# Side-chain replacements in a minibinder against the Act acyl carrier protein

The target was the Act minimal PKS acyl carrier protein from Actinomycetes: MANFTIEDLIRVLRACAGEGEPVEAGVEIALLSFGDLGYDSLALLETASVIKREFGVDLPDDVVGELDTPGEFVATVNRKLDEVS

The starting design was a 94-residue minibinder: SERKRIVLRALNKIERNVDYMIQRKAEIRKFKKERGESGFINFLNKIERRQLRNIDELREIYGDEPELRKKIDDLKKIFSEKMKEVKQIVKELN

A model of the two together, with the target as the first chain:
């Protein structure tokens, strides 16, 4: 059961770095790379900092640096949340 | 061609990532404060190593075509130079 969602991630990304690149309707955002969405590595680092504060998840910088897609990010956050429980 | 589109899209994504970072001096200053200079440089080194692996993988798959090989080799050089620029920005900002 996911406690952190794609919608949570997109909300935080937009707050940290803006709208990103337009995405065609029907495209599965979870599978697009962050580069396709127009987000750089610093945007991801800031996003990880916000998620740590909001959700209590520790996302080390080297873990964040290896995430390429929103799906990977969400899966990583949920795995970290499950470790705490 | 489809192969050319795939290569150019991948190379553009890699270059755009570093180009955006060069432009975000306020964020660089913030992260330098939060992580220290050495910590932030280490993060950038890890990003660089990952992207160099991605470029090398493109070259393995598409480097049989001389035009694509040259584009990949040219971008690798540009990327390396721009990563040096980001790291220099980190060292220079207070």
């Amino acid at each position: 059961m996911a406690n952190f969602t794609i919608e949570d991630l997109i909300r935080v990304l937009r707050a940290c770095a803006g709208e990103g690149e337009p995405v065609e309707a029907g495209v599965e955002i979870a599978l697009l790379s962050f580069g396709d969405l127009g987000y750089d590595s610093l945007a991801l680092l800031e996003t990880a900092s916000v998620i740590k504060r909001e959700f209590g998840v520790d996302l080390p910088d080297d873990v964040v640096g290896e995430l390429d897609t929103p799906g990977e990010f969400v899966a990583t956050v949920n795995r970290k949340l499950d470790e705490v429980s | 061609s489809e192969r050319k589109r795939i290569v150019l899209r991948a190379l553009n994504k890699i270059e755009r990532n570093v180009d955006y970072m060069i432009q975000r001096k306020a964020e660089i200053r913030k992260f330098k404060k939060e992580r220290g200079e050495s910590g932030f440089i280490n993060f950038l080194n890890k990003i660089e190593r990952r992207q160099l692996r991605n470029i090398d993988e493109l070259r393995e798959i598409y480097g049989d075509e001389p035009e694509l090989r040259k584009k990949i080799d040219d971008l690798k050089k540009i990327f390396s130079e721009k990563m040096k620029e980001v790291k220099q920005i980190v060292k220079e900002l207070n």

The site on the target was largely acidic. Its helices contributed D36, S41, L42, L45, E46, D61, D62, V64, G65 and E66, among others, and its loops added E21, G38, D40 and D68. All structures and effects on binding described here were computed, not measured.

## Y20->S

The first candidate carried Y20->S in the binder's first helix. The tyrosine had no assignable contacts, because the starting design could not be placed reliably on the target. The candidate was a better predicted binder and became the best design so far. S20 lay against target D40 and hydrogen-bonded to it, suggesting that a well-placed polar group suited this loop.

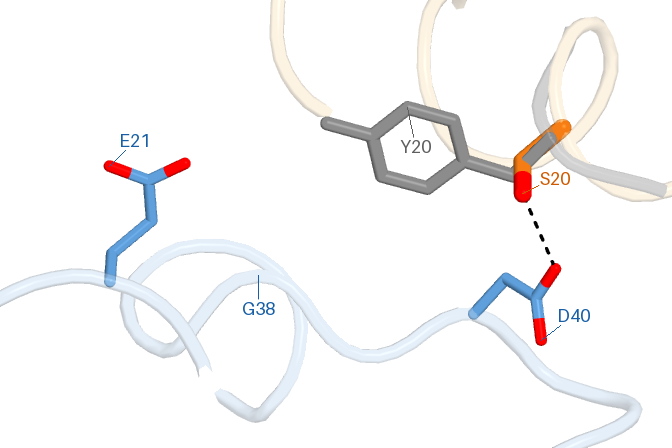
Y20->S near target E21, G38 and D40, with the old side chain in gray, the new one in orange and target residues in blue. Dashes in these pictures mark polar contacts in a single prediction; the text goes by what most predictions agree on, which may be fewer bonds.

## R24->S and F43->D

Two replacements came together: R24->S, in a binder loop, and F43->D, in the third helix. R24 had formed a salt bridge with target D40 and touched L42, while F43 had rested on target S41, L45, D61, V64 and G65. The model judged this candidate far less likely to bind and found no dependable pose. Losing the salt bridge or putting a carboxylate on a partly hydrophobic, acidic surface could each have been responsible.

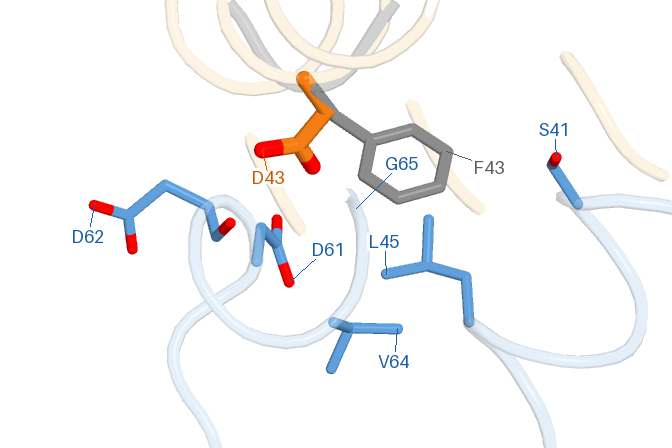
F43->D laid onto the earlier design's pose, among target S41, L45, D61, V64 and G65.

## N17->Y

In the first helix, N17->Y replaced an asparagine that touched target D40 and hydrogen-bonded to S41, including its backbone. The result was a much poorer predicted binder, with no settled placement. The ring was probably too large for a position so close to the target's main chain.

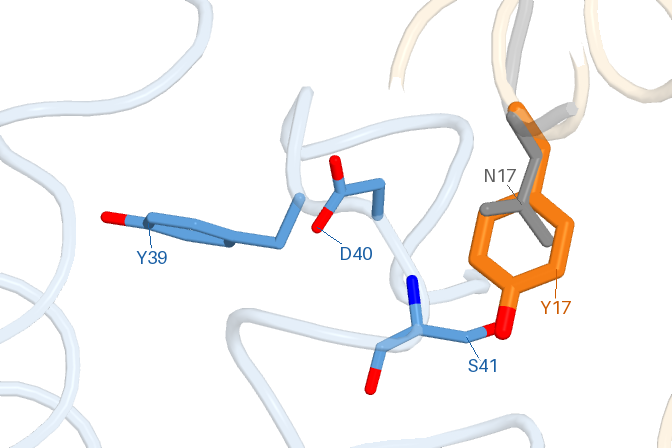
N17->Y superimposed on the earlier design's pose, beside target Y39, D40 and S41.

## R24->W

R24->W changed only the loop arginine that paired with target D40 and leaned on L42. Binding became far less likely, by the model, and no reliable complex emerged. Tryptophan offered ample surface but no positive charge, which pointed to the salt bridge as the important loss.

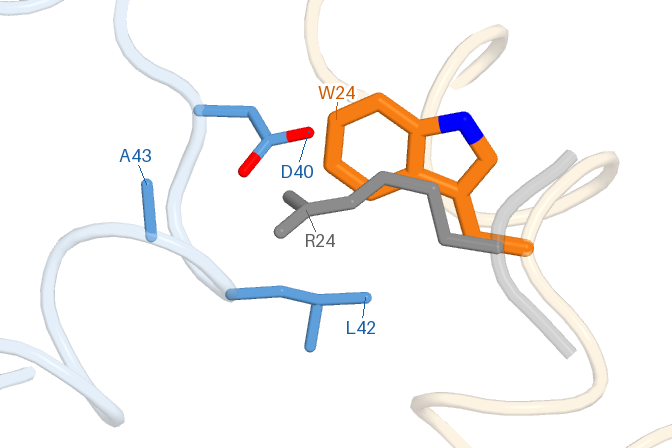
R24->W with target D40, L42 and A43.

## R50->K

The third-helix replacement R50->K exchanged one basic residue for another. The arginine had hydrogen-bonded to the backbone of target G65, touched E66 and formed a salt bridge with D68. This candidate was a better predicted binder, and K50 was carried forward. Lysine kept the E66 and D68 contacts and hydrogen-bonded to the target backbone at G65, E66 and L67, although binder F43 lost touch with G65. Its compact ammonium group may have fitted this helix end more easily than a broad guanidinium.

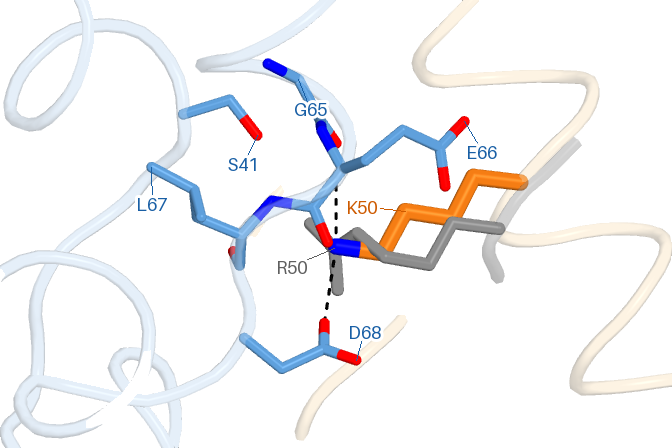
R50->K beside target G65, E66, L67 and D68.

## R24->L

With R24->L, an aliphatic side chain took the place of the arginine contacting target D40 and L42. Against the best design so far, this was a far poorer predicted binder, and its pose was uncertain. Leucine might have suited L42, but it presumably could not make up for the charge pairing with D40.

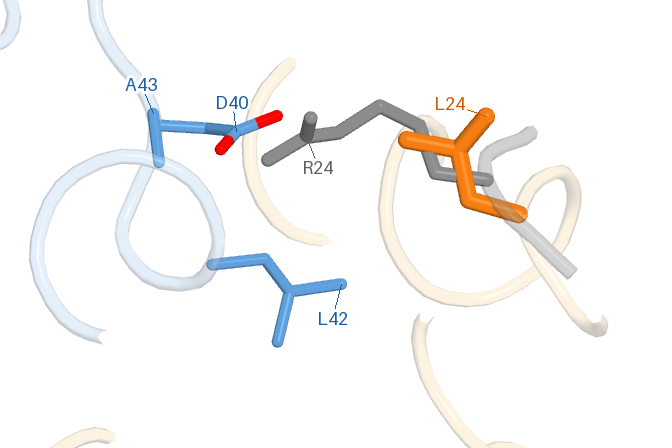
R24->L next to target D40, L42 and A43.

## I47->V

I47->V removed one carbon from a third-helix residue lying against target S41 and G65. The model rated the candidate more likely to bind, making it the best design so far. Valine retained both contacts. Elsewhere, binder R24 gained packing against target D40, binder R35 a hydrogen bond to target S49, and binder F43 contact with target V64, while binder K50 lost its bond to the G65 backbone. The shorter side chain may have let its neighbours settle closer.

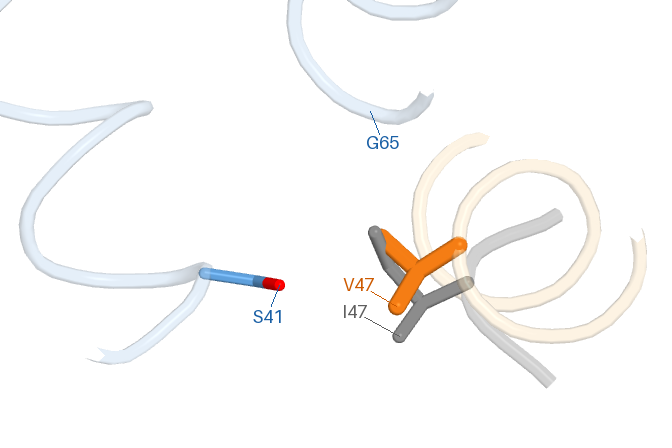
I47->V facing target S41 and G65.

## S20->M

S20->M replaced the serine that touched and hydrogen-bonded to target D40. A poorer predicted binder resulted. Methionine still lay against D40 but made no hydrogen bond, a plausible cause of the decline, and binder R35 also lost its bond to target S49.

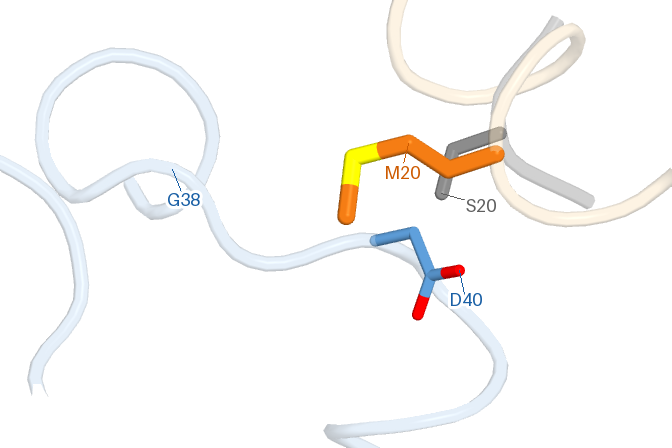
S20->M near target G38 and D40.

## S20->Y

S20->Y restored the starting tyrosine in place of the same D40-bonded serine. This candidate was far less likely to bind, according to the model. Tyrosine touched target D40 without hydrogen-bonding to it, and the bond from binder R35 to target S49 again disappeared. The rigid ring probably held its hydroxyl in the wrong place. S20 stayed.

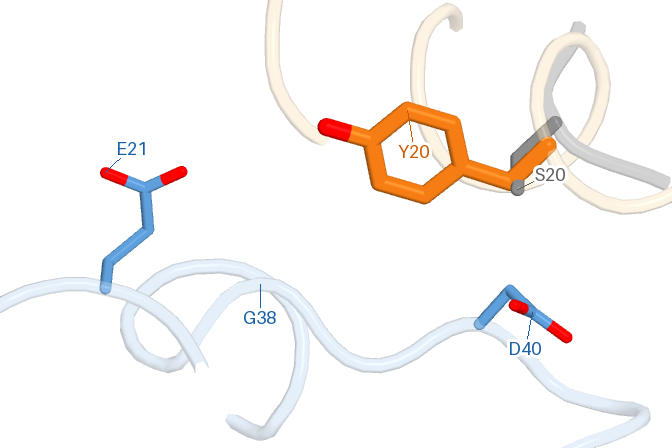
S20->Y alongside target E21, G38 and D40.

## M21->H and K50->N

M21->H was combined with K50->N. In the first helix, M21 had rested on target D40 and L42, while K50 had touched target E66 and paired with D68. The combination gave a much poorer predicted binder that could not be positioned with confidence. A polar ring beside L42 or the loss of charge near D68 might have contributed, but the effects could not be separated.

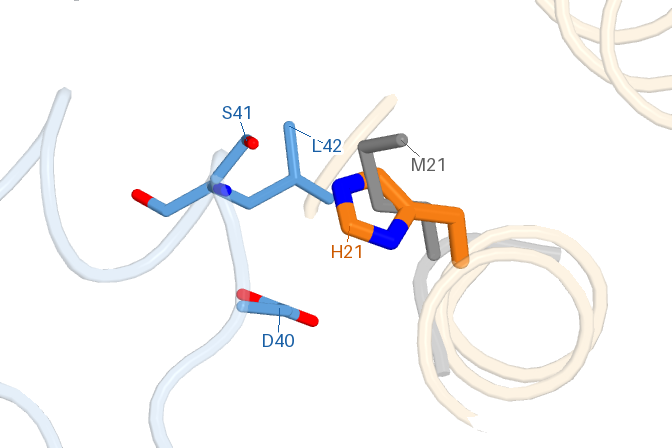
M21->H laid onto the earlier design's pose, with target D40, S41 and L42.

## Q51->A

Q51->A shortened a third-helix glutamine that only grazed target D68. By the model, the candidate was less likely to bind. Alanine made no lasting contact, and binder N54, V47 and R35 lost interactions with target D68, G65 and S49, respectively. The glutamine may therefore have helped to position the surrounding interface.

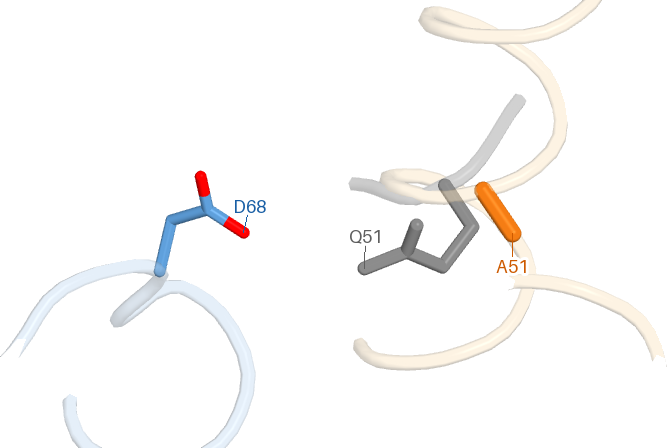
Q51->A near target D68.

## K13->G and K46->V

K13->G and K46->V removed lysines from the first and third helices. K13 had touched target G35 and formed a salt bridge with D36, and K46 had lain against target D62. Together they produced a better predicted binder, and both were kept. G13 only brushed its former partners, whereas V46 covered target D62 and G65. Binder R9 gained contact with target D36 and binder R16 a salt bridge with target E21, while binder R35 lost contacts with target S49 and D61. Either the valine's packing or the rearranged charge contacts could have explained the gain.

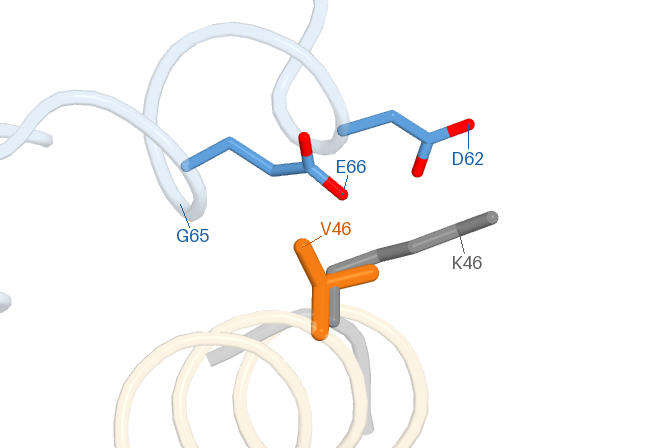
K46->V against target D62, G65 and E66.

## S20->K

S20->K put a long, basic side chain where serine hydrogen-bonded to target D40. The model found it about as likely to bind, and serine was retained. Lysine touched target G38 and D40 and hydrogen-bonded to the G38 backbone. Binder R16 traded its salt bridge with target E21 for a bond to the D36 backbone. Length thus seemed tolerable here when the side chain still bonded to the target loop.

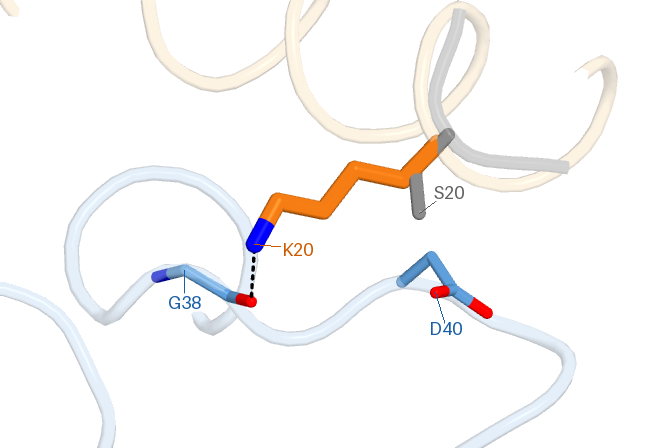
S20->K beside target G38 and D40.

## N17->G and K50->S

N17->G removed the side chain contacting target D40 and S41, and K50->S shortened the one contacting target E66 and D68. This was a comparable predicted binder and was not carried forward. G17 merely skimmed target D40, as S50 did target G65 and E66. Binder R16, M21 and Q51 also lost interactions with target E21, S41 and D68, respectively. The contacts did not explain why these losses were tolerated.

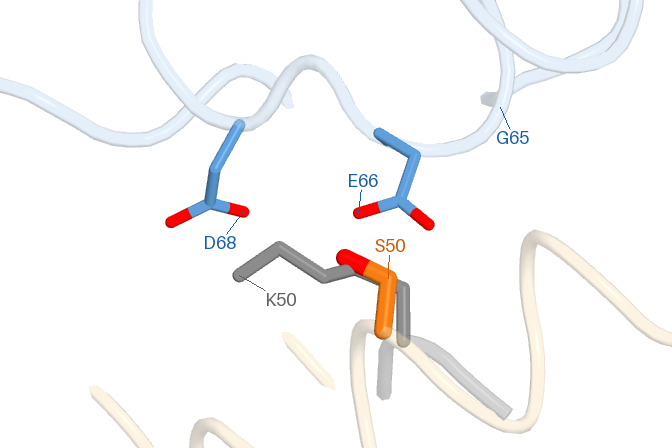
K50->S with target G65, E66 and D68.

## R35->L

In the second helix, R35->L replaced an arginine that lay on target L45 and formed a salt bridge with D61. The modelled likelihood of binding hardly changed, and R35 remained. Leucine simply touched D61, suggesting that this salt bridge was dispensable.

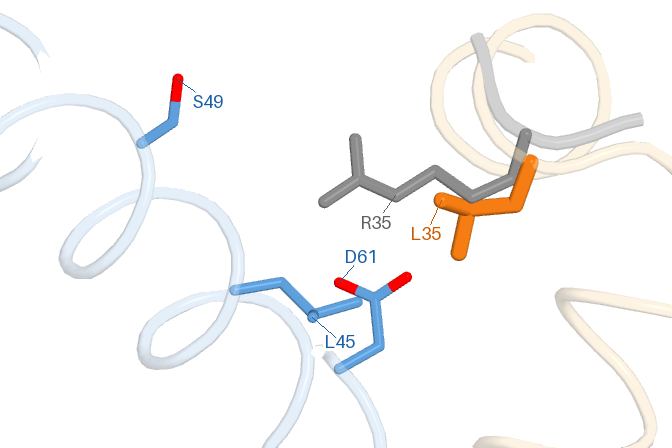
R35->L near target L45, S49 and D61.

## F40->Y

F40->Y added a hydroxyl to a third-helix ring resting on target L42 and L45. The candidate was a poorer predicted binder. Tyrosine kept L42 but lost L45, although binder M21 gained a backbone hydrogen bond to target D40 and binder R35 gained packing against target D61. The hydroxyl was probably ill suited to the leucine patch.

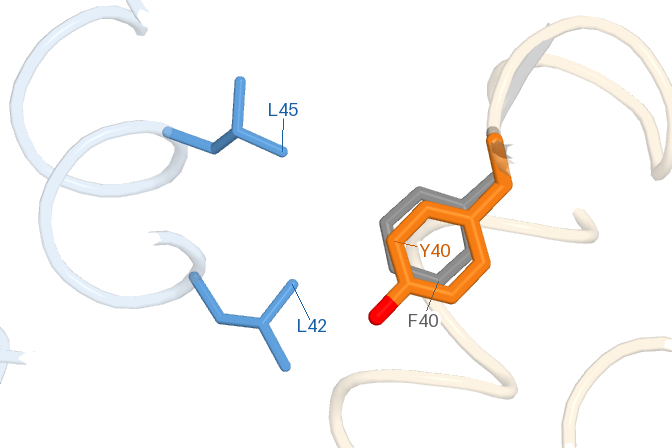
F40->Y facing target L42 and L45.

## The resulting design and the target's preferences

The best design overall carried K13->G, Y20->S, K46->V, I47->V and R50->K. It was a far better predicted binder than the start, with a confidently modelled interface.

Its sequence was: SERKRIVLRALNGIERNVDSMIQRKAEIRKFKKERGESGFINFLNVVERKQLRNIDELREIYGDEPELRKKIDDLKKIFSEKMKEVKQIVKELN

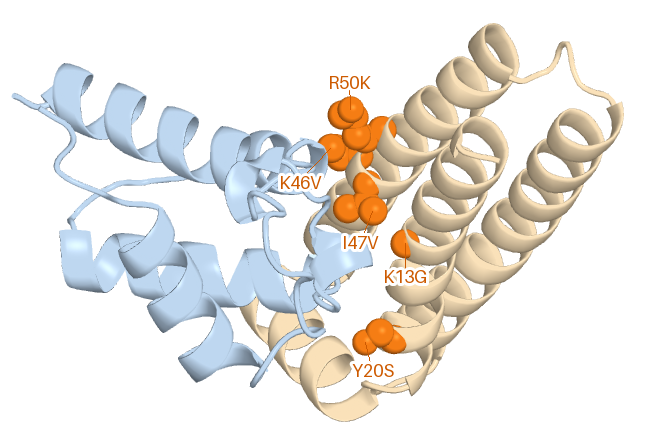
The whole final complex, with the target in pale blue, the binder in pale orange and side chains that differ from the start as orange spheres.

The predictions favored a hydrophobic centre, with binder M21, F31, F40 and F43 covering the region around target L42 and L45. Phenylalanine was preferred to tyrosine at binder position 40, and valine to isoleucine at 47, opposite target S41 and G65. Support for M21, F43 and V46 came only from contacts and paired replacements, and F31 was never varied.

Around this centre, the predictions favored polar partners for the acidic loops. Target D40 was best served by arginine at binder position 24 and a side chain at 20 that hydrogen-bonded to the loop, either serine or lysine. Near target D68, glutamine outperformed alanine at binder position 51 and lysine outperformed arginine at 50, although serine at 50 was tolerated alongside glycine at 17.

The choices to avoid, by the model, were uncharged residues at binder position 24, tyrosine at 17, 20 or 40, and methionine at 20. Positive charge was not needed everywhere on this acidic site: candidates lacking the salt bridges of binder K13, R35 or K50 could hold their own, whereas every candidate lacking R24 was predicted to be far less likely to bind.